The target was ferredoxin from Clostridia.

Target sequence: MKTLRVKAELCDGCGICELVCSKVNFKKEDREKSAIRISEKTEGYDINVCNQCGECVEVCPTMALHKSKLGVIMIDKDKCVGCFACIGFCPTLSMRMHKDYLEPFKCIACGKCAKECPTEALYIEKL

Starting nanobody, numbered sequentially along its chain: QVQLQESGGGLVQAGGSLRLSCAASERTVDDYDWGWFRQGPGKEREFAAAIYRSYNPTYYADSVKGRFTISRDNDKNTVYLQMNSLKPDDTAVYYCAAIKRPKGYRITRAENYDYWGQGTQVTVSS

Predicted structure:
Amino acid sequence: MKTLRVKAELCDGCGICELVCSKVNFKKEDREKSAIRISEKTEGYDINVCNQCGECVEVCPTMALHKSKLGVIMIDKDKCVGCFACIGFCPTLSMRMHKDYLEPFKCIACGKCAKECPTEALYIEKL
Amino acid sequence: QVQLQESGGGLVQAGGSLRLSCAASERTVDDYDWGWFRQGPGKEREFAAAIYRSYNPTYYADSVKGRFTISRDNDKNTVYLQMNSLKPDDTAVYYCAAIKRPKGYRITRAENYDYWGQGTQVTVSS
């Protein structure tokens, strides 16, 4: 079971993780194309990212979503029809959309954001 | 080891602008995070602004946000602090500083900075 874990109390809000994620997944430094999202709170920051719970697999009408051998939920772009049911039923609200793409996107636990986080607020858990 | 030299300080009237420069001794500006700190008369040194080495995000103290801009020019091996709408409370010695290590620090904490310049005086008259 592979997932990205967060220690939000360590986050300083720099947003490097959002730029890393968008560059890896879309070859463009664009925070709107990041699966991980940082938001400012009154004190500190919130880190919103998929925890690989798999609820989206159960709601997908075309079976475009499936769990990998490592427990990471993956999206088959060839099967996705862009209905966005998975976005609406995501318990953590971490399934993303962008106007440039038909299919949604989410964290795939690649870990590249954790490698570059200066405060070590992110890490990969592999059980 | 990098050596840092600040310049661009001076006397300016309230509402005015100054640009501080920090020249690095080696071609290393993109290998470090950079910060500006300041120490006013009778005050402790405080964080003002920083720029991360990765993807250039910036961070500002609330007291300077919207008025100060940190930037860097890797070709000139120089870090800048553009200071606009200056107030008498901005009067301080301004220090540039650098962090070498890639992780395990907070960019606003002076104790996390490995290299320091000698400082440049900024005086804002009312």

All structures and binding changes described here were computed predictions, not measurements.

## Candidate 1: positions 52, 104 and 105

Three binder swaps came together: Tyr52 to Trp in CDR2, and Gly104 to Tyr and Tyr105 to Asn in CDR3. Tyr52 had hydrogen-bonded to target Asp12 and rested against Cys14, Ile16 and Pro118. Gly104 and Tyr105 had made backbone-to-backbone hydrogen bonds with target Pro118.

The candidate was predicted to bind far more weakly than the start, which remained the working design. No reliable complex emerged, and no single swap could be blamed.

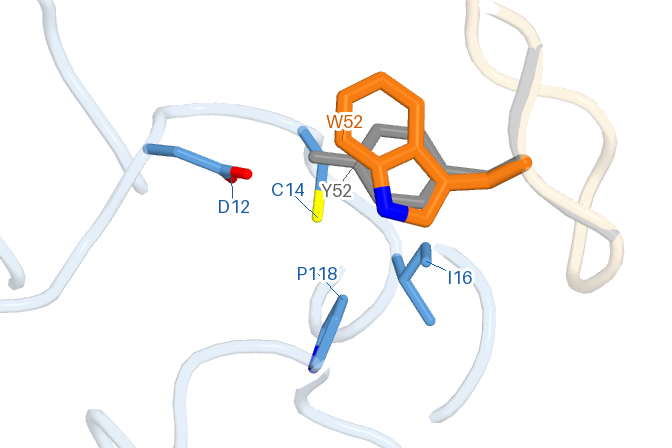
Tyr52 to Trp is overlaid on the earlier pose, with the old side chain gray, the new one orange, and target Asp12, Cys14, Ile16 and Pro118 blue. Dashes in these pictures mark polar contacts in a single prediction; some don't hold up in repeat predictions, and the text doesn't count them.

## Candidate 2: position 52

Tyr52 to Phe kept the ring that lay against target Cys14, Ile16 and Pro118 but removed its hydroxyl. The predicted effect was strongly negative. The binder could not be placed with confidence, suggesting that the hydrogen bond to target Asp12 helped anchor it.

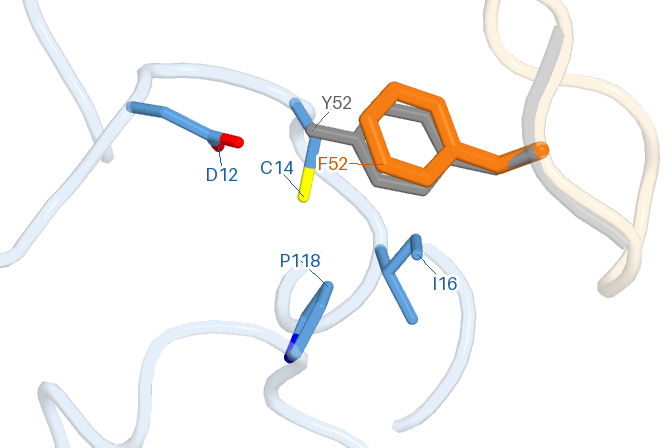
Tyr52 to Phe is overlaid on the earlier pose beside target Asp12, Cys14, Ile16 and Pro118.

## Candidate 3: position 107

Ile107 to Arg changed a CDR3 residue that only grazed target Asp12. The result was a far poorer predicted binder, with no dependable pose. So slight a contact did not explain the loss, though isoleucine may have supported the loop's shape.

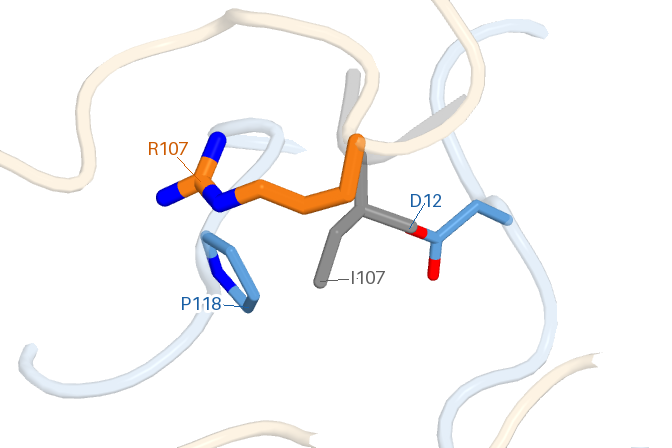
Ile107 to Arg is set on the earlier pose near target Asp12 and Pro118.

## Candidate 4: position 103

Lys103 to Tyr replaced a CDR3 residue that hydrogen-bonded to the backbone of target Ala114 and leaned on Glu120. Predicted binding was much weaker, and the pose was uncertain. A rigid ring probably could not reach the target backbone as the flexible lysine had.

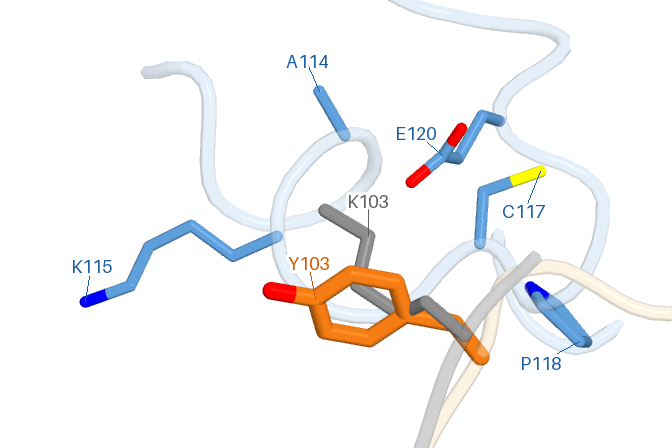
Lys103 to Tyr is overlaid on the earlier pose near target Ala114, Lys115 and Glu120.

## Candidate 5: position 104

Gly104 to Asn added a side chain where the binder's backbone bonded to that of target Pro118. This candidate was predicted to bind far more weakly and had no trustworthy pose. The close approach may have required glycine's small size or backbone freedom.

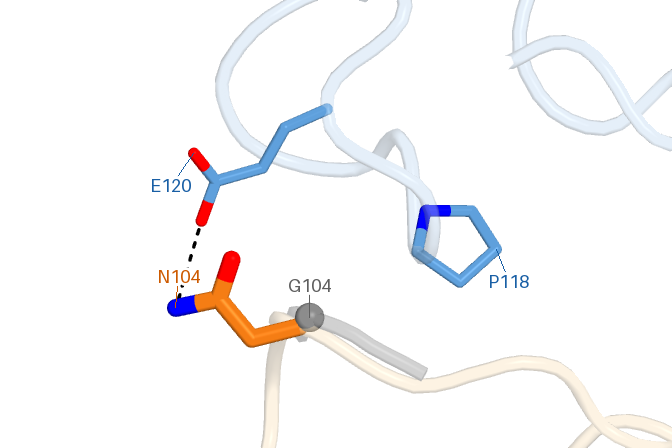
Gly104 to Asn is shown with target Pro118 and Glu120.

## Candidate 6: positions 55, 104 and 105

Tyr55 to Leu was combined with Gly104 to Leu and Tyr105 to Gln. In CDR2, Tyr55 had covered target Ile16, Leu19, Val20 and Lys23, all helical, plus the loop residue Glu29. The other two had held target Pro118.

The predicted effect was strongly negative, with no settled pose. Losing Gly104 could have sufficed, given candidate 5, so little was learned about the other swaps.

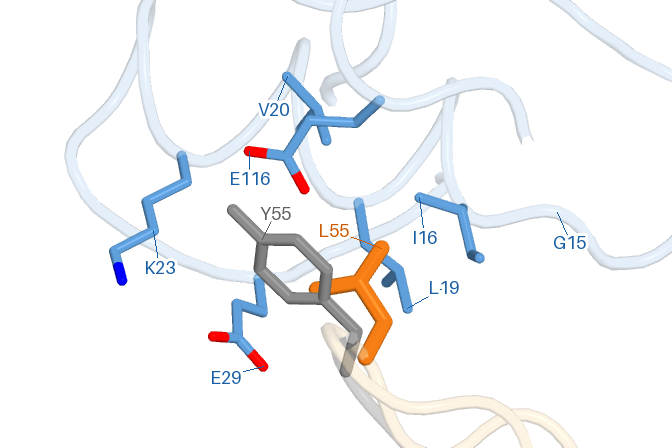
Tyr55 to Leu is set on the earlier pose among target Ile16, Leu19, Val20, Lys23 and Glu29.

## Candidate 7: position 103

Lys103 to Arg kept the positive charge on the residue touching target Ala114 and Glu120. It gave a better predicted binder and became the working design.

Arg103 hydrogen-bonded to the backbone of target Lys115 instead, and lay against Cys117, Pro118 and Glu120. Elsewhere, binder Tyr52 gained packing against target Asp12, and binder Tyr59 hydrogen-bonded to Asp12's backbone and side chain. Arginine's flexible reach and hydrogen-bond donors probably suited the site, although the CDR2 contacts may also have contributed.

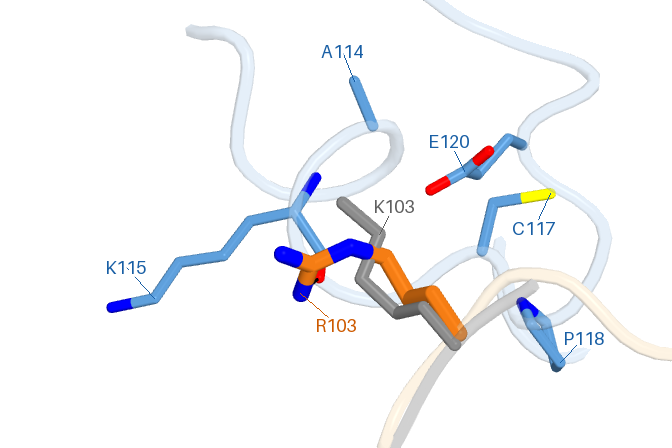
Lys103 to Arg is shown with target Ala114, Lys115, Cys117, Pro118 and Glu120.

## Candidate 8: positions 52, 55 and 59

Three CDR2 tyrosines changed: Tyr52 to Thr, Tyr55 to Phe and Tyr59 to Trp. Tyr52 and Tyr59 had both engaged target Asp12 and Cys14, while Tyr55 covered Ile16, Leu19, Val20 and Glu29.

The candidate was predicted to bind much more weakly than the working design and could not be positioned reliably. Disrupted hydrogen bonding around Asp12 was a plausible cause, but the swaps were not separated.

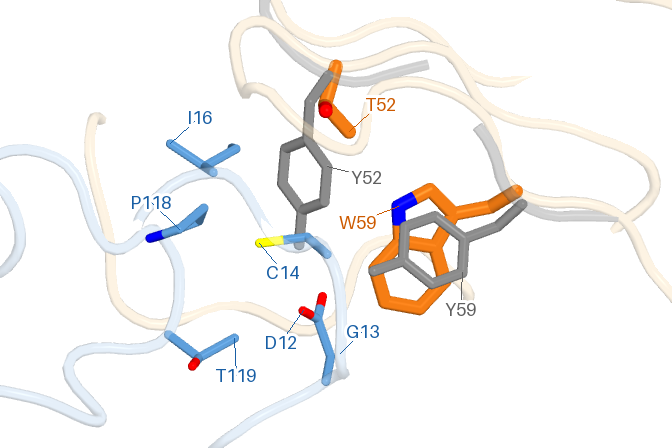
Tyr59 to Trp and Tyr52 to Thr are overlaid on the earlier pose near target Asp12, Cys14, Ile16 and Pro118.

## Candidate 9: positions 56, 57 and 103

The swaps were Asn56 to Gly, Pro57 to Val and Arg103 to Gln. In CDR2, Asn56 had made no lasting target contact, and Pro57 had touched target Cys14 and Ile16. Arg103 had bonded to target Lys115. The combination was predicted to bind more tightly, and all three swaps were carried forward.

Gly56 still made no consistent contact, and Val57 kept proline's partners. Gln103 hydrogen-bonded to the backbones of target Ala114 and Cys117 and touched Glu120, while the Asp12 contacts gained in candidate 7 disappeared. Position 103 apparently needed no positive charge, but the gain could have come from the amide, a more flexible CDR2, or both.

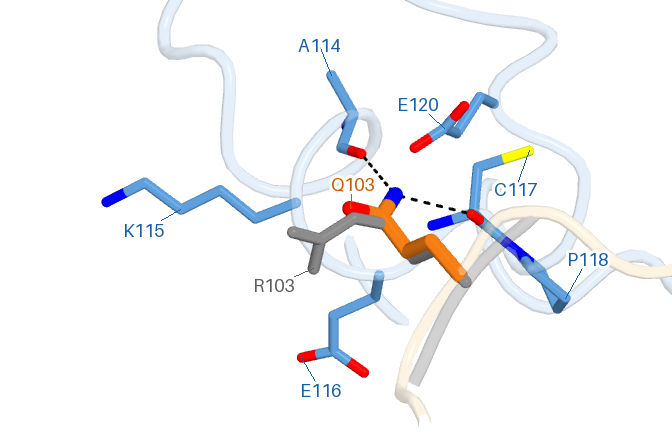
Arg103 to Gln is shown with target Ala114, Lys115, Cys117 and Glu120.

## Candidate 10: position 55

Tyr55 to Val shortened the side chain spanning target Ile16, Leu19, Val20 and Glu29. It made a far poorer predicted binder, without a credible pose. Valine was hydrophobic but probably too small to cover this patch.

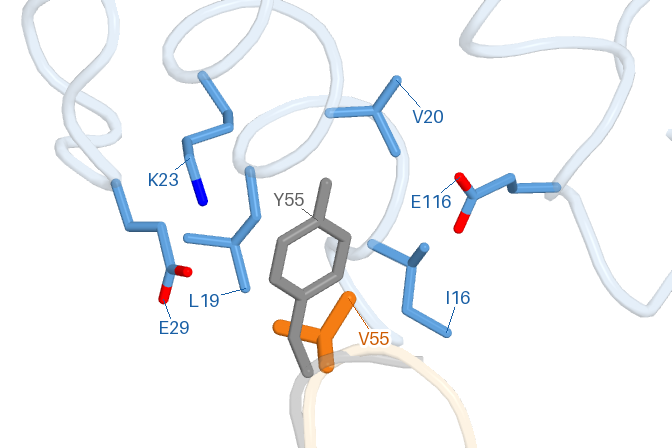
Tyr55 to Val is set on the earlier pose beside target Ile16, Leu19, Val20 and Glu29.

## Candidate 11: positions 54, 103 and 106

Ser54 to Trp, Gln103 to Tyr and Arg106 to Trp introduced three aromatics. Ser54 had touched target Ile16 and hydrogen-bonded to Glu116. Gln103 had bonded to the target backbone at Ala114 and Cys117, and Arg106 at Glu9 and Leu10.

The predicted effect was strongly negative, and the binder's placement was unresolved. Tyrosine at 103 had already fared badly alone, so the tryptophans could not be judged.

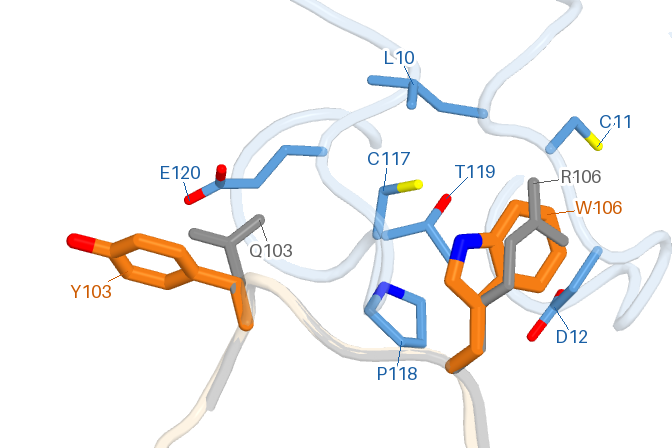
Arg106 to Trp and Gln103 to Tyr are overlaid on the earlier pose near target Leu10, Asp12, Cys117 and Glu120.

## Candidate 12: position 55

Tyr55 to Ile put a branched aliphatic side chain in place of the ring over target Ile16, Leu19, Val20 and Glu29. Predicted binding fell sharply, leaving no reliable pose. Together with valine, this suggested that the patch favored a broad ring over hydrophobicity alone.

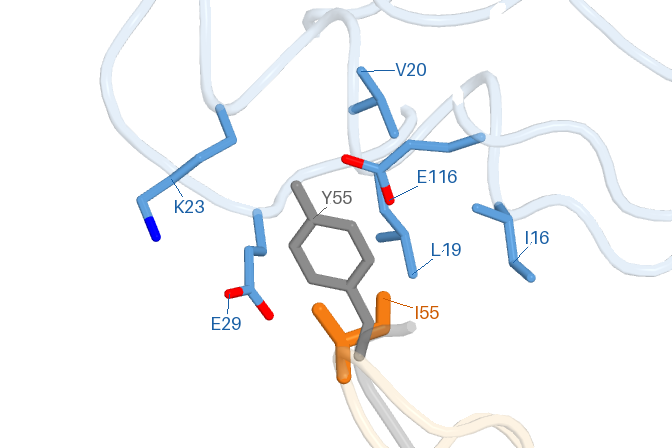
Tyr55 to Ile is set on the earlier pose among target Ile16, Leu19, Val20 and Glu29.

## Candidate 13: position 52

Tyr52 to Glu replaced the residue that bonded to target Asp12 and touched Cys14, Ile16 and Pro118. The candidate was predicted to bind far more weakly, and its pose was uncertain. Glutamate likely gave up the ring's packing while bringing a like charge near Asp12.

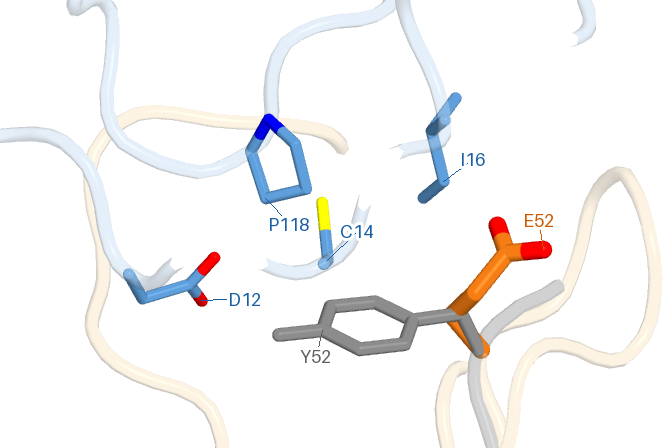
Tyr52 to Glu is overlaid on the earlier pose beside target Asp12, Cys14, Ile16 and Pro118.

## Candidate 14: position 104

Gly104 to Ala added a methyl group at the backbone contact with target Pro118. The result was a much poorer predicted binder.

Ala104 touched target Thr119 and Glu120 but lost the Pro118 hydrogen bond. Binder Arg106 gained contact with target Thr119, whereas Gln103 lost its bonds to target Ala114 and Cys117, and Tyr55 left target Ile16. Even a methyl seemed enough to displace the loop and disturb the wider interface.

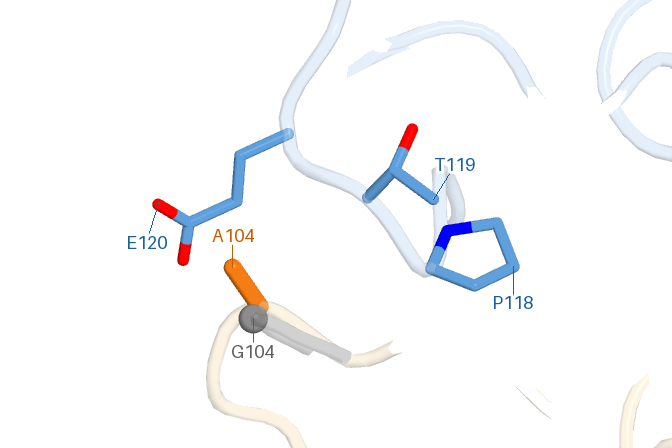
Gly104 to Ala is shown with target Pro118, Thr119 and Glu120.

## Candidate 15: position 55

Tyr55 to Phe removed the hydroxyl from the ring lying on target Ile16, Leu19, Val20 and Glu29. The predicted effect was positive, and this became the working design.

Phe55 kept those contacts and also reached target Lys23, as tyrosine had at the start. The largely nonpolar patch probably suited a plain ring better. This swap was therefore unlikely to have caused candidate 8's decline.

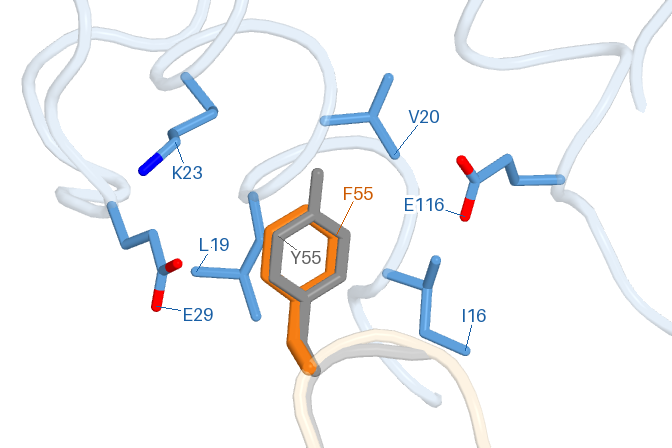
Tyr55 to Phe is shown with target Ile16, Leu19, Val20, Lys23 and Glu29.

## Candidate 16: position 105

Tyr105 to Ile changed a residue that rested on target Pro118 and shared a backbone hydrogen bond with it. The candidate was predicted to bind much more weakly and was set aside. No dependable pose emerged, perhaps because branched isoleucine lost the ring's packing against proline or strained the loop.

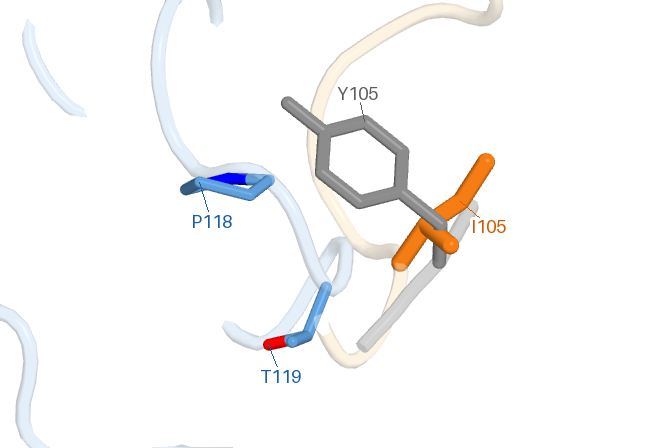
Tyr105 to Ile is overlaid on the earlier pose near target Pro118 and Thr119.

## The resulting design

Candidate 15 was the best overall and a far better predicted binder than the start. Its net swaps were Tyr55 to Phe, Asn56 to Gly, Pro57 to Val and Lys103 to Gln, and its interface was modelled with confidence.

Final sequence: QVQLQESGGGLVQAGGSLRLSCAASERTVDDYDWGWFRQGPGKEREFAAAIYRSFGVTYYADSVKGRFTISRDNDKNTVYLQMNSLKPDDTAVYYCAAIKRPQGYRITRAENYDYWGQGTQVTVSS

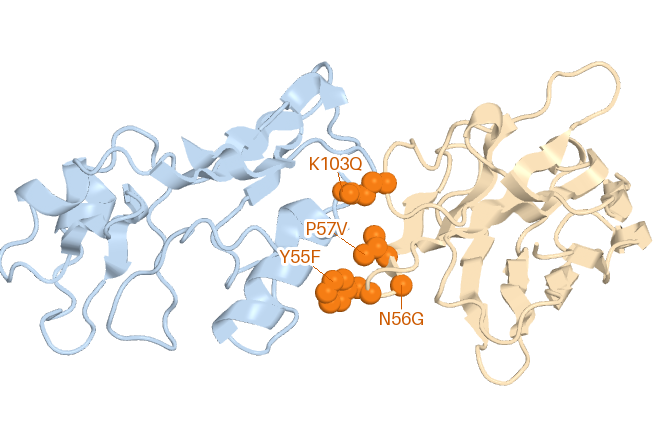
The whole final complex is shown with the target pale blue, the binder pale orange and the side chains that differ from the start as orange spheres.

In CDR2, the predictions favored tyrosine at 52, with its hydroxyl available to target Asp12, and an aromatic ring at 55, preferably phenylalanine, over target Ile16, Leu19 and Val20. In CDR3, they favored a flexible hydrogen-bond donor at 103, followed by Gly104 and Tyr105 against target Pro118. Gly56, Val57 and Gln103 were supported only as a group. Binder Ser54 and Arg106 supplied further hydrogen bonds, but neither was varied alone.

The predictions argued against replacing Tyr52, adding a side chain at 104, or placing valine or isoleucine at 55, tyrosine at 103, isoleucine at 105 or arginine at 107.